Interviewer: Which surface of the target does the binder cover? The target is a HigA family addiction module antidote protein from Spiribacter, possibly just one domain of it, and the binder is a 93-residue minibinder.

Target sequence: MTGFAPLDGDKRPDAVDQALAPIPPGEVLTDQFMRPRSIRPTLLARAIRVPVNRITEIQCGRRRITAQTALLFARYFSTSPEFWMRLQMEYDLRAARLSRSTRAHLLDISRHVPLPPGHKAKG

Starting binder sequence: SEGLPPEVRVALNDFRGMFILQQNQKIRDLTRLIAILKDLAEDYKEHLRKSGDEGQRAMDRLAIAIIEAIIRLFQRMLAEAKEKLAEFLRVFP

The two are predicted to dock like this:
């Protein structure tokens, strides 16, 4: 491998993947909502009446934000529930796009090609 | 924002949260990409220092010039994103 004469992607793919890694929803929760308001995980958990481990697991990325949790956060922080669901959806898609196994799988899938107008294929 | 109708307050909080996320994501991406490109440019510079073949040396110089141009562009974009975020937070603390 001469990483010079072709710019070999094998040497760089993991570094580029990490450079483009998505910001997890738990980081947004922590950095934009909890920390600026001095809200500790126990306070938030009590306020929205969930076990504290739900909050801490979301903060560290071990747990996704579900629609139910999005509704609770939306009520407490005065956002829409769609805000939280969008954070989770964008994270999930960006993380999946960075996965090497997912990229390999996608390359094996052909796009659907619609039949031309006037052509009737019956199965 | 406490005196605004609830639906307006929600929309403003949503906009604020998404704007901050987008700028932070851009800042993070550009910072990491610049670091990668600097490492790559240094790899080409080391190869250039060791090569005696003028064809290969010309290719190395071209690659370095291109990479450094991209670094300069990303550095400008990074500074812009940081300034946009700082200005936004002065308006929406």
């Amino acid at each position: 491998m001469t990483g010079f004469a072709p710019l070999d992607g094998d040497k760089r793919p993991d570094a580029v993947d990490q450079a483009l890694a998505p910001i997890p929803p738990g980081e947004v929760l922590t950095d934009q909502f909890m920390r600026p308001r001095s809200i500790r995980p126990t306070l938030l958990a009590r306020a929205i009446r969930v076990p504290v481990n739900r909050i801490t697991e979301i903060q560290c990325g071990r747990r996704r934000i579900t629609a139910q949790t999005a509704l609770l956060f939306a009520r407490y922080f005065s956002t829409s529930p769609e805000f939280w669901m969008r954070l989770q959806m964008e994270y999930d898609l960006r993380a999946a796009r960075l996965s090497r196994s997912t990229r390999a799988h996608l390359l094996d899938i052909s796009r659907h090609v619609p039949l031309p107008p006037g052509h009737k294929a019956k199965g | 924002s406490e005196g605004l109708p609830p639906e307006v307050r929600v929309a403003l909080n949503d906009f604020r949260g998404m704007f901050i996320l987008q700028q932070n994501q851009k800042i993070r991406d550009l910072t990491r990409l610049i670091a990668i490109l600097k490492d790559l440019a240094e790899d080409y510079k080391e190869h250039l220092r060791k090569s005696g073949d003028e064809g290969q040396r010309a290719m190395d110089r071209l690659a370095i010039a291109i990479i450094e141009a991209i670094i300069r562009l990303f550095q400008r974009m990074l500074a812009e994103a940081k300034e946009k975020l700082a200005e936004f937070l002065r308006v929406f603390p």

Designer: The binder's first helix lies along a strip that runs from the target's S78–S80 loop and neighbouring F83, past Q32 and the A21–I23 loop, to the A15–L20 helix and the N-terminal tail. All the changes we discuss sit in that binder helix. The structures and the effects on binding come from computation, not from measurement.

Interviewer: What happens with Y44Q?

Designer: Predicted binding is essentially unchanged. The binder's Y44 rests against F4 and L7 in the target's tail and hydrogen bonds to the F4 backbone. Glutamine loses L7 but still touches F4, and bonds to the backbone of A5 instead. An aromatic ring seems optional here. The starting design remains the running best.

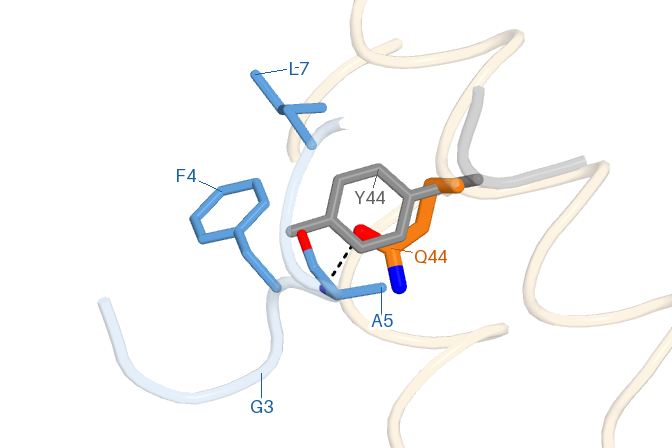
Y44Q near target F4, A5 and L7, with the old side chain in gray, the new one in orange and target residues in blue. Here and below, any dashes link polar atoms that lie close in one sampled model; the text follows the consensus of the predictions, so the two can differ.

Interviewer: And D29G?

Designer: That is predicted to be neutral and is not kept. The binder's D29 lies against target L20 and forms a salt bridge with R94, whereas glycine only grazes A19. The binder's Q25 also loses its contacts with the backbone of the target's A21–I23 loop and with P22. The contacts don't explain why these losses cost so little.

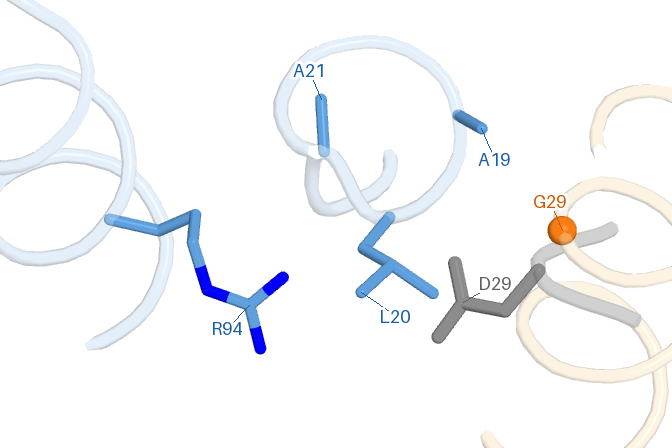
D29G with target A19, L20, A21 and R94.

Interviewer: How do R28F and Y44I fare together?

Designer: Predicted affinity decreases sharply, and the variant has no reliable placement on the target. The binder's R28 normally leans on target I23 and pairs with E27, a charge pairing that phenylalanine cannot make. Isoleucine at 44 lacks tyrosine's ring and hydroxyl. The tolerance of glutamine at 44 makes R28F a suspect, but isoleucine is a different side chain, so either change could be responsible.

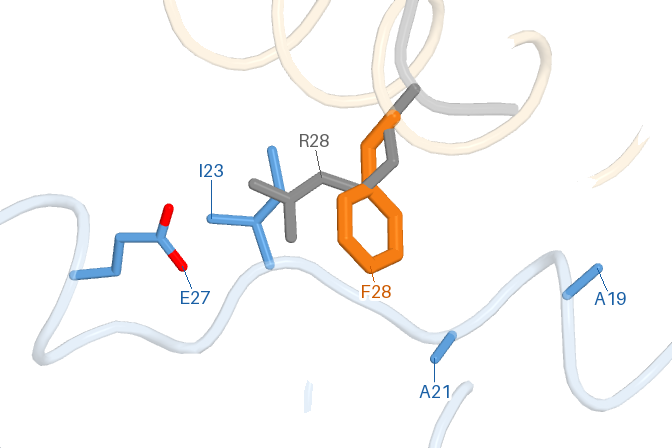
R28F with target A19, A21, I23 and E27.

Interviewer: What about D14Q?

Designer: It comes out far behind in the prediction, with its binding position uncertain. The binder's D14 sits against target S80 and hydrogen bonds to both its side chain and its backbone. Glutamine is longer and uncharged, and either difference could spoil that arrangement.

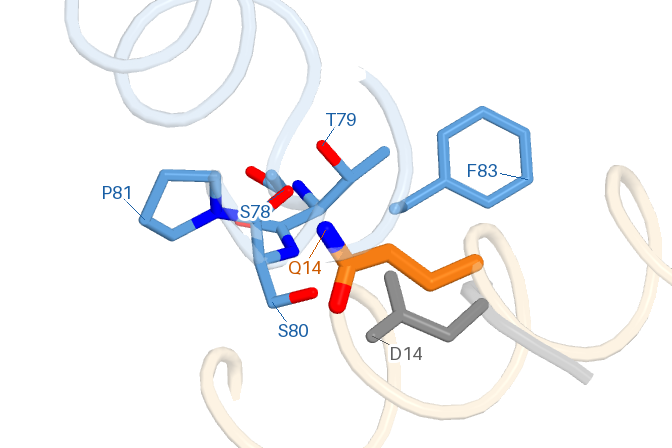
D14Q, laid onto the earlier design's pose, with target S78, T79, S80, P81 and F83.

Interviewer: And D14E, which keeps the charge?

Designer: Predicted binding is again greatly reduced, and no dependable complex emerges. Charge alone is therefore not enough. Glutamate and glutamine both reach one carbon farther than aspartate, which suggests that target S80 needs a short partner to meet it at the right distance. The binder keeps D14.

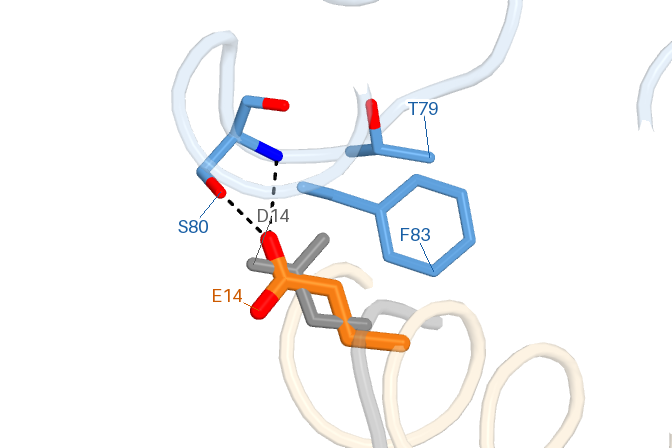
D14E with target T79, S80 and F83.

Interviewer: What does V10L do?

Designer: The variant falls behind in the prediction. The binder's V10 sits against target T79 and S80, while leucine touches S78 and T79 and loses S80. My inference is that the larger side chain fits poorly against this loop, just one helical turn from the binder's D14.

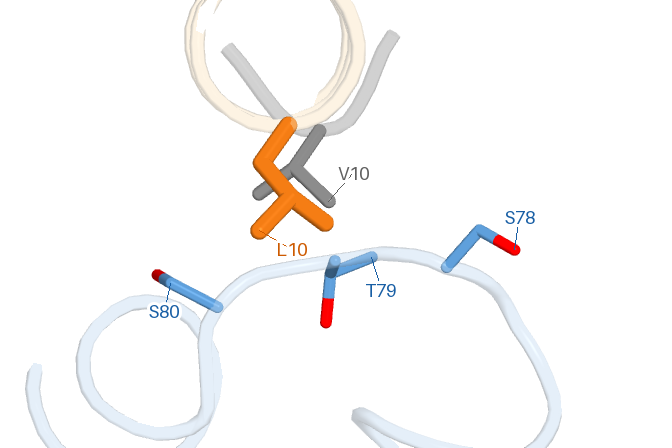
V10L with target S78, T79 and S80.

Interviewer: How about L21A?

Designer: Predicted affinity stays about the same, so the running best stands. The binder's L21 rests on target I23, while alanine only brushes I23, V28, Q32 and L87. Elsewhere, the binder's G17 backbone gains a hydrogen bond to target Q32 and its M18 reaches L87, but its L33 and Y44 lose target L20 and F4, respectively. The gains may offset the losses.

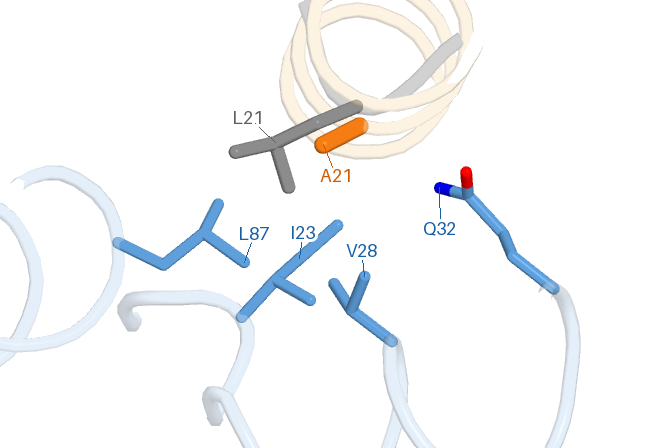
L21A with target I23, V28, Q32 and L87.

Interviewer: What comes of N24Y?

Designer: It is predicted to be deleterious. The binder's N24 only skims target I23, and the tyrosine variant has no trustworthy pose. The bulky ring may crowd the edge of the interface, though the contacts don't establish a cause.

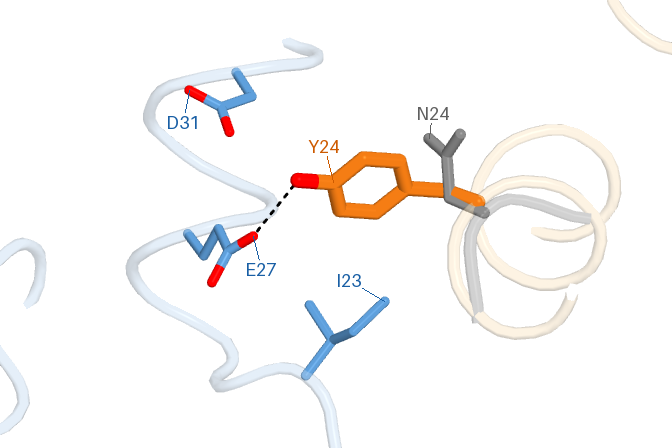
N24Y with target I23, E27 and D31.

Interviewer: And Q25M?

Designer: Predicted affinity decreases steeply, and the docking becomes uncertain. The binder's Q25 hydrogen bonds to the backbone of target A21 and I23 while lying against P22, I23 and R94. Methionine has a similar reach but no amide, so it probably leaves those polar backbone groups without a partner.

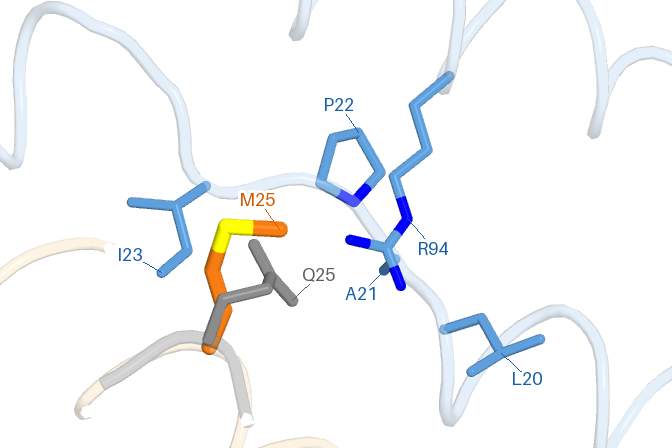
Q25M with target L20, A21, P22, I23 and R94.

Interviewer: What about D29R combined with I36H?

Designer: The pair is neutral in the prediction and is not carried forward. Arginine at 29 still touches target L20, but puts a positive charge near R94 where there was a salt bridge. Histidine at 36 keeps isoleucine's contact with target A15 and adds a hydrogen bond to its backbone. The binder's Q25, L33 and Y44 also lose their packing on target R94, L20 and F4, respectively. The two changes could be cancelling out, or both could matter little.

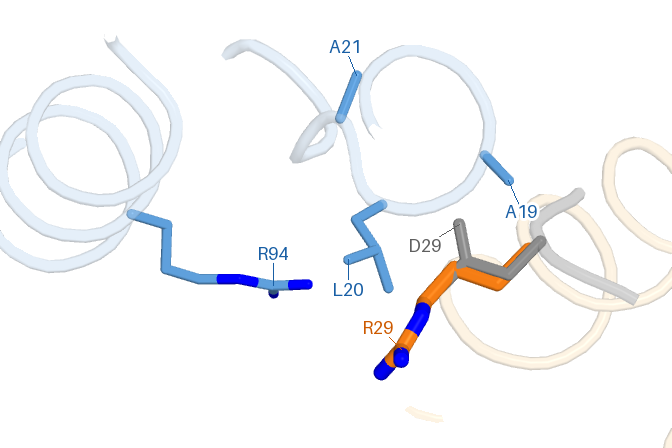
D29R with target A19, L20, A21 and R94.

Interviewer: Does D39E make a difference?

Designer: Predicted binding holds level, and the binder keeps D39. Neither acid makes a lasting contact with the target, so the extra length presumably goes into solvent. The binder's Y44 loses its packing on target F4, at no evident cost.

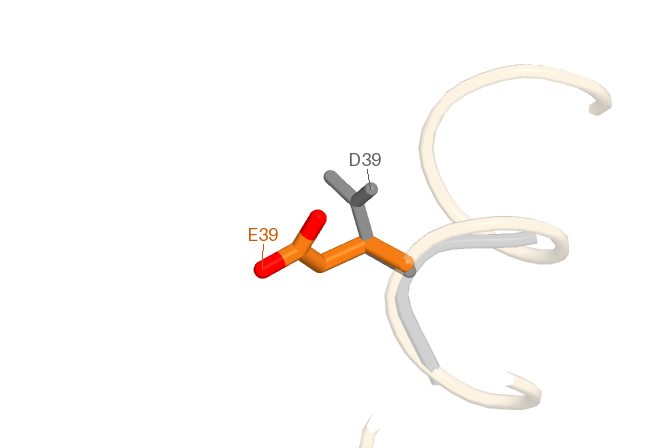
D39E, with no target residue close enough to be drawn.

Interviewer: How does D29S turn out?

Designer: Predicted binding is improved, and this variant becomes the running best. Serine gives up aspartate's contacts with target L20 and R94 and hydrogen bonds to the backbone of A19. The backbones of binder G17 and L21 also gain hydrogen bonds to target Q32. On the other side of the balance, binder L33 loses target L20, and binder R16 comes near the like-charged target R37.

Together with the glycine and arginine variants, this suggests that the R94 salt bridge is dispensable. A small side chain with a hydroxyl may let the helix settle more favorably, since smallness alone, in glycine, brings no predicted gain.

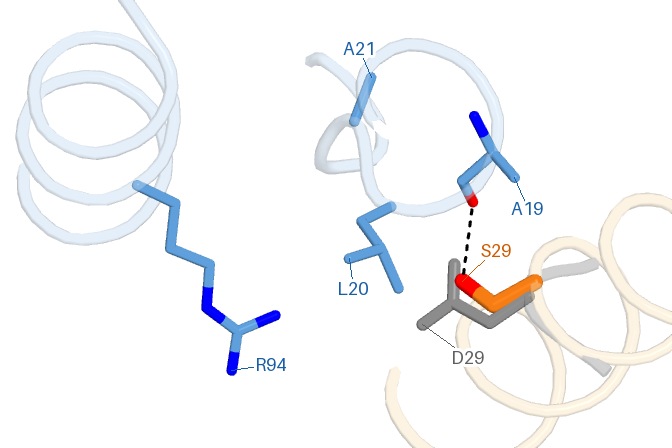
D29S with target A19, L20, A21 and R94.

Interviewer: On that background, what does Q25L do?

Designer: It lands far behind in the prediction, without a convincing bound pose. In the running best, binder Q25 still bonds to the backbone of target A21 and I23 and rests on P22 and I23. Leucine, like methionine, cannot replace those bonds, so this spot appears to need a polar group. Still, the D29G variant loses the same bonds at little predicted cost, so a poor fit of the hydrophobic replacements may also contribute.

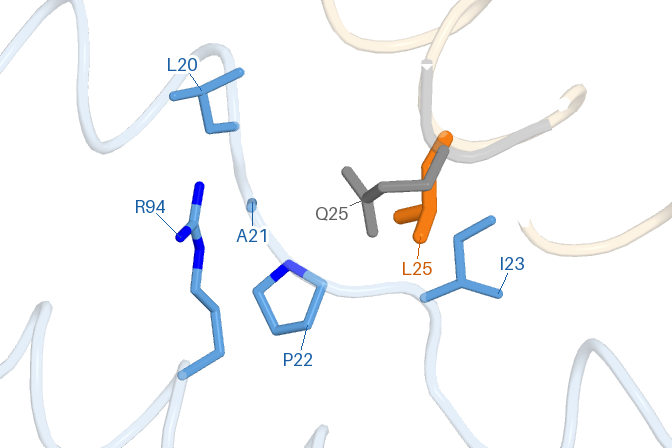
Q25L with target L20, A21, P22, I23 and R94.

Interviewer: And M18W?

Designer: Predicted affinity increases, making this the new running best, with S29 retained. The binder's M18 lies on target F83 and R86. Tryptophan keeps both and extends to L87 and E90. Its broad ring probably buries more of this helical face, including the nonpolar stems of the charged residues.

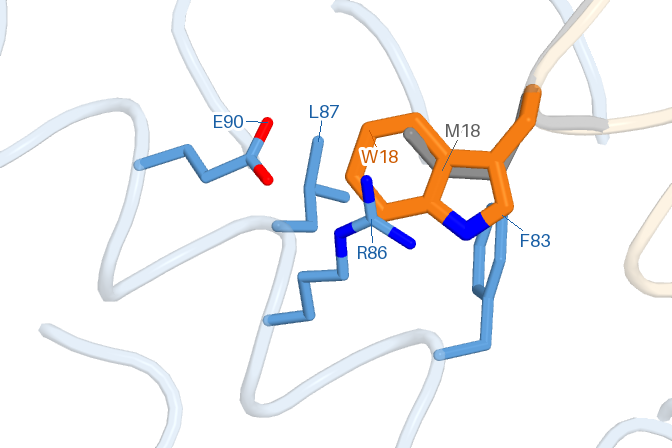
M18W with target F83, R86, L87 and E90.

Interviewer: What is the effect of D43Y?

Designer: There is no real change in predicted binding, so it is not kept. The binder's D43 pairs with target R12 in the running best, and with K11 in the starting design. Tyrosine trades that salt bridge for packing on target A5 and a hydrogen bond to its backbone. As at binder position 44, this end seems to accept different arrangements.

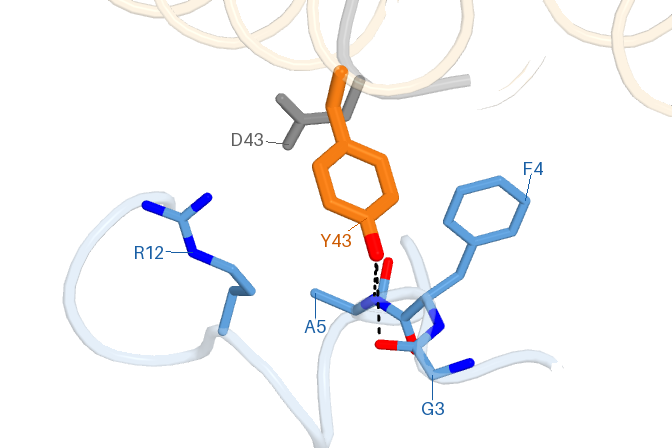
D43Y with target G3, F4, A5 and R12.

Interviewer: How about V10A with A35P?

Designer: The pair comes out ahead in the prediction, and both changes join the running best. Alanine at 10 keeps valine's contact with target T79 and drops S80, while binder D14 gains a contact with target F83. Position 35 has no persistent target contact as either alanine or proline, although proline can bend a helix.

A smaller residue at 10 may give D14 room to settle, which would fit leucine's poorer predicted result. Neither change appears alone, however, so neither can take the credit.

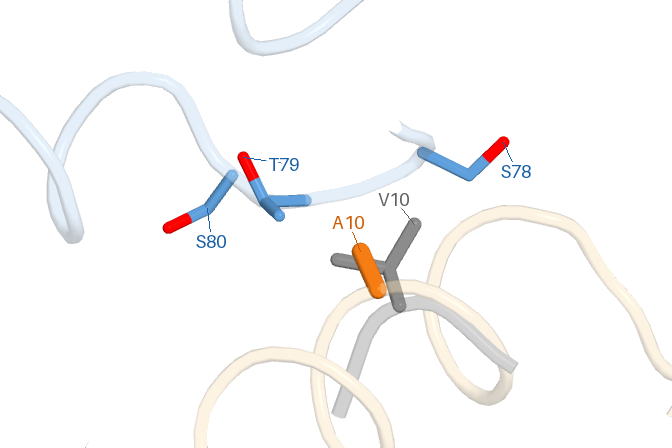
V10A with target S78, T79 and S80.

Interviewer: What happens with R32A?

Designer: It is predicted to be neutral, and the running best keeps its arginine. The binder's R32 hydrogen bonds to the backbone of target Q18 and rests on A19. Alanine retains only the A19 contact, so that hydrogen bond apparently adds little.

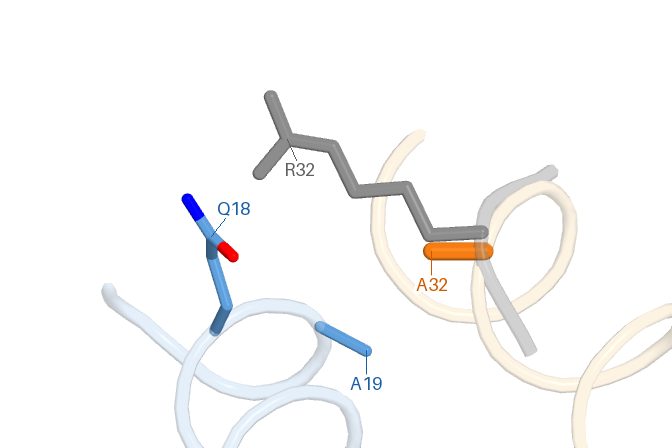
R32A with target Q18 and A19.

Interviewer: Which design is best overall?

Designer: The one carrying V10A, M18W, D29S and A35P. It comes out far ahead of the start in the prediction, and its modelled interface is confident.

Final binder sequence: SEGLPPEVRAALNDFRGWFILQQNQKIRSLTRLIPILKDLAEDYKEHLRKSGDEGQRAMDRLAIAIIEAIIRLFQRMLAEAKEKLAEFLRVFP

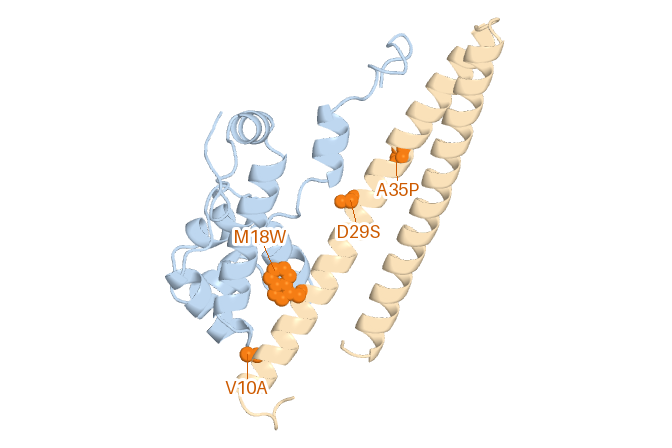
The whole final complex, with the target in pale blue, the binder in pale orange and the side chains that differ from the start as orange spheres.

Interviewer: So what does this target want from a binder?

Designer: The predictions favor a helix anchored by a short aspartate at 14 against target S80 and a glutamine at 25 against the A21–I23 backbone. They also favor a broad tryptophan at 18 over target F83, R86, L87 and E90, and a serine at 29 beside the A19 backbone. Alanine at 10 and arginine at 28, opposite target E27, belong to the best design, though the evidence for each comes from paired changes.

Binder positions 21, 32, 39, 43 and 44 each tolerate a substitution with no predicted gain. What the predictions warn against is a longer side chain at 14, a hydrophobic one at 25, and added bulk at 10 or 24.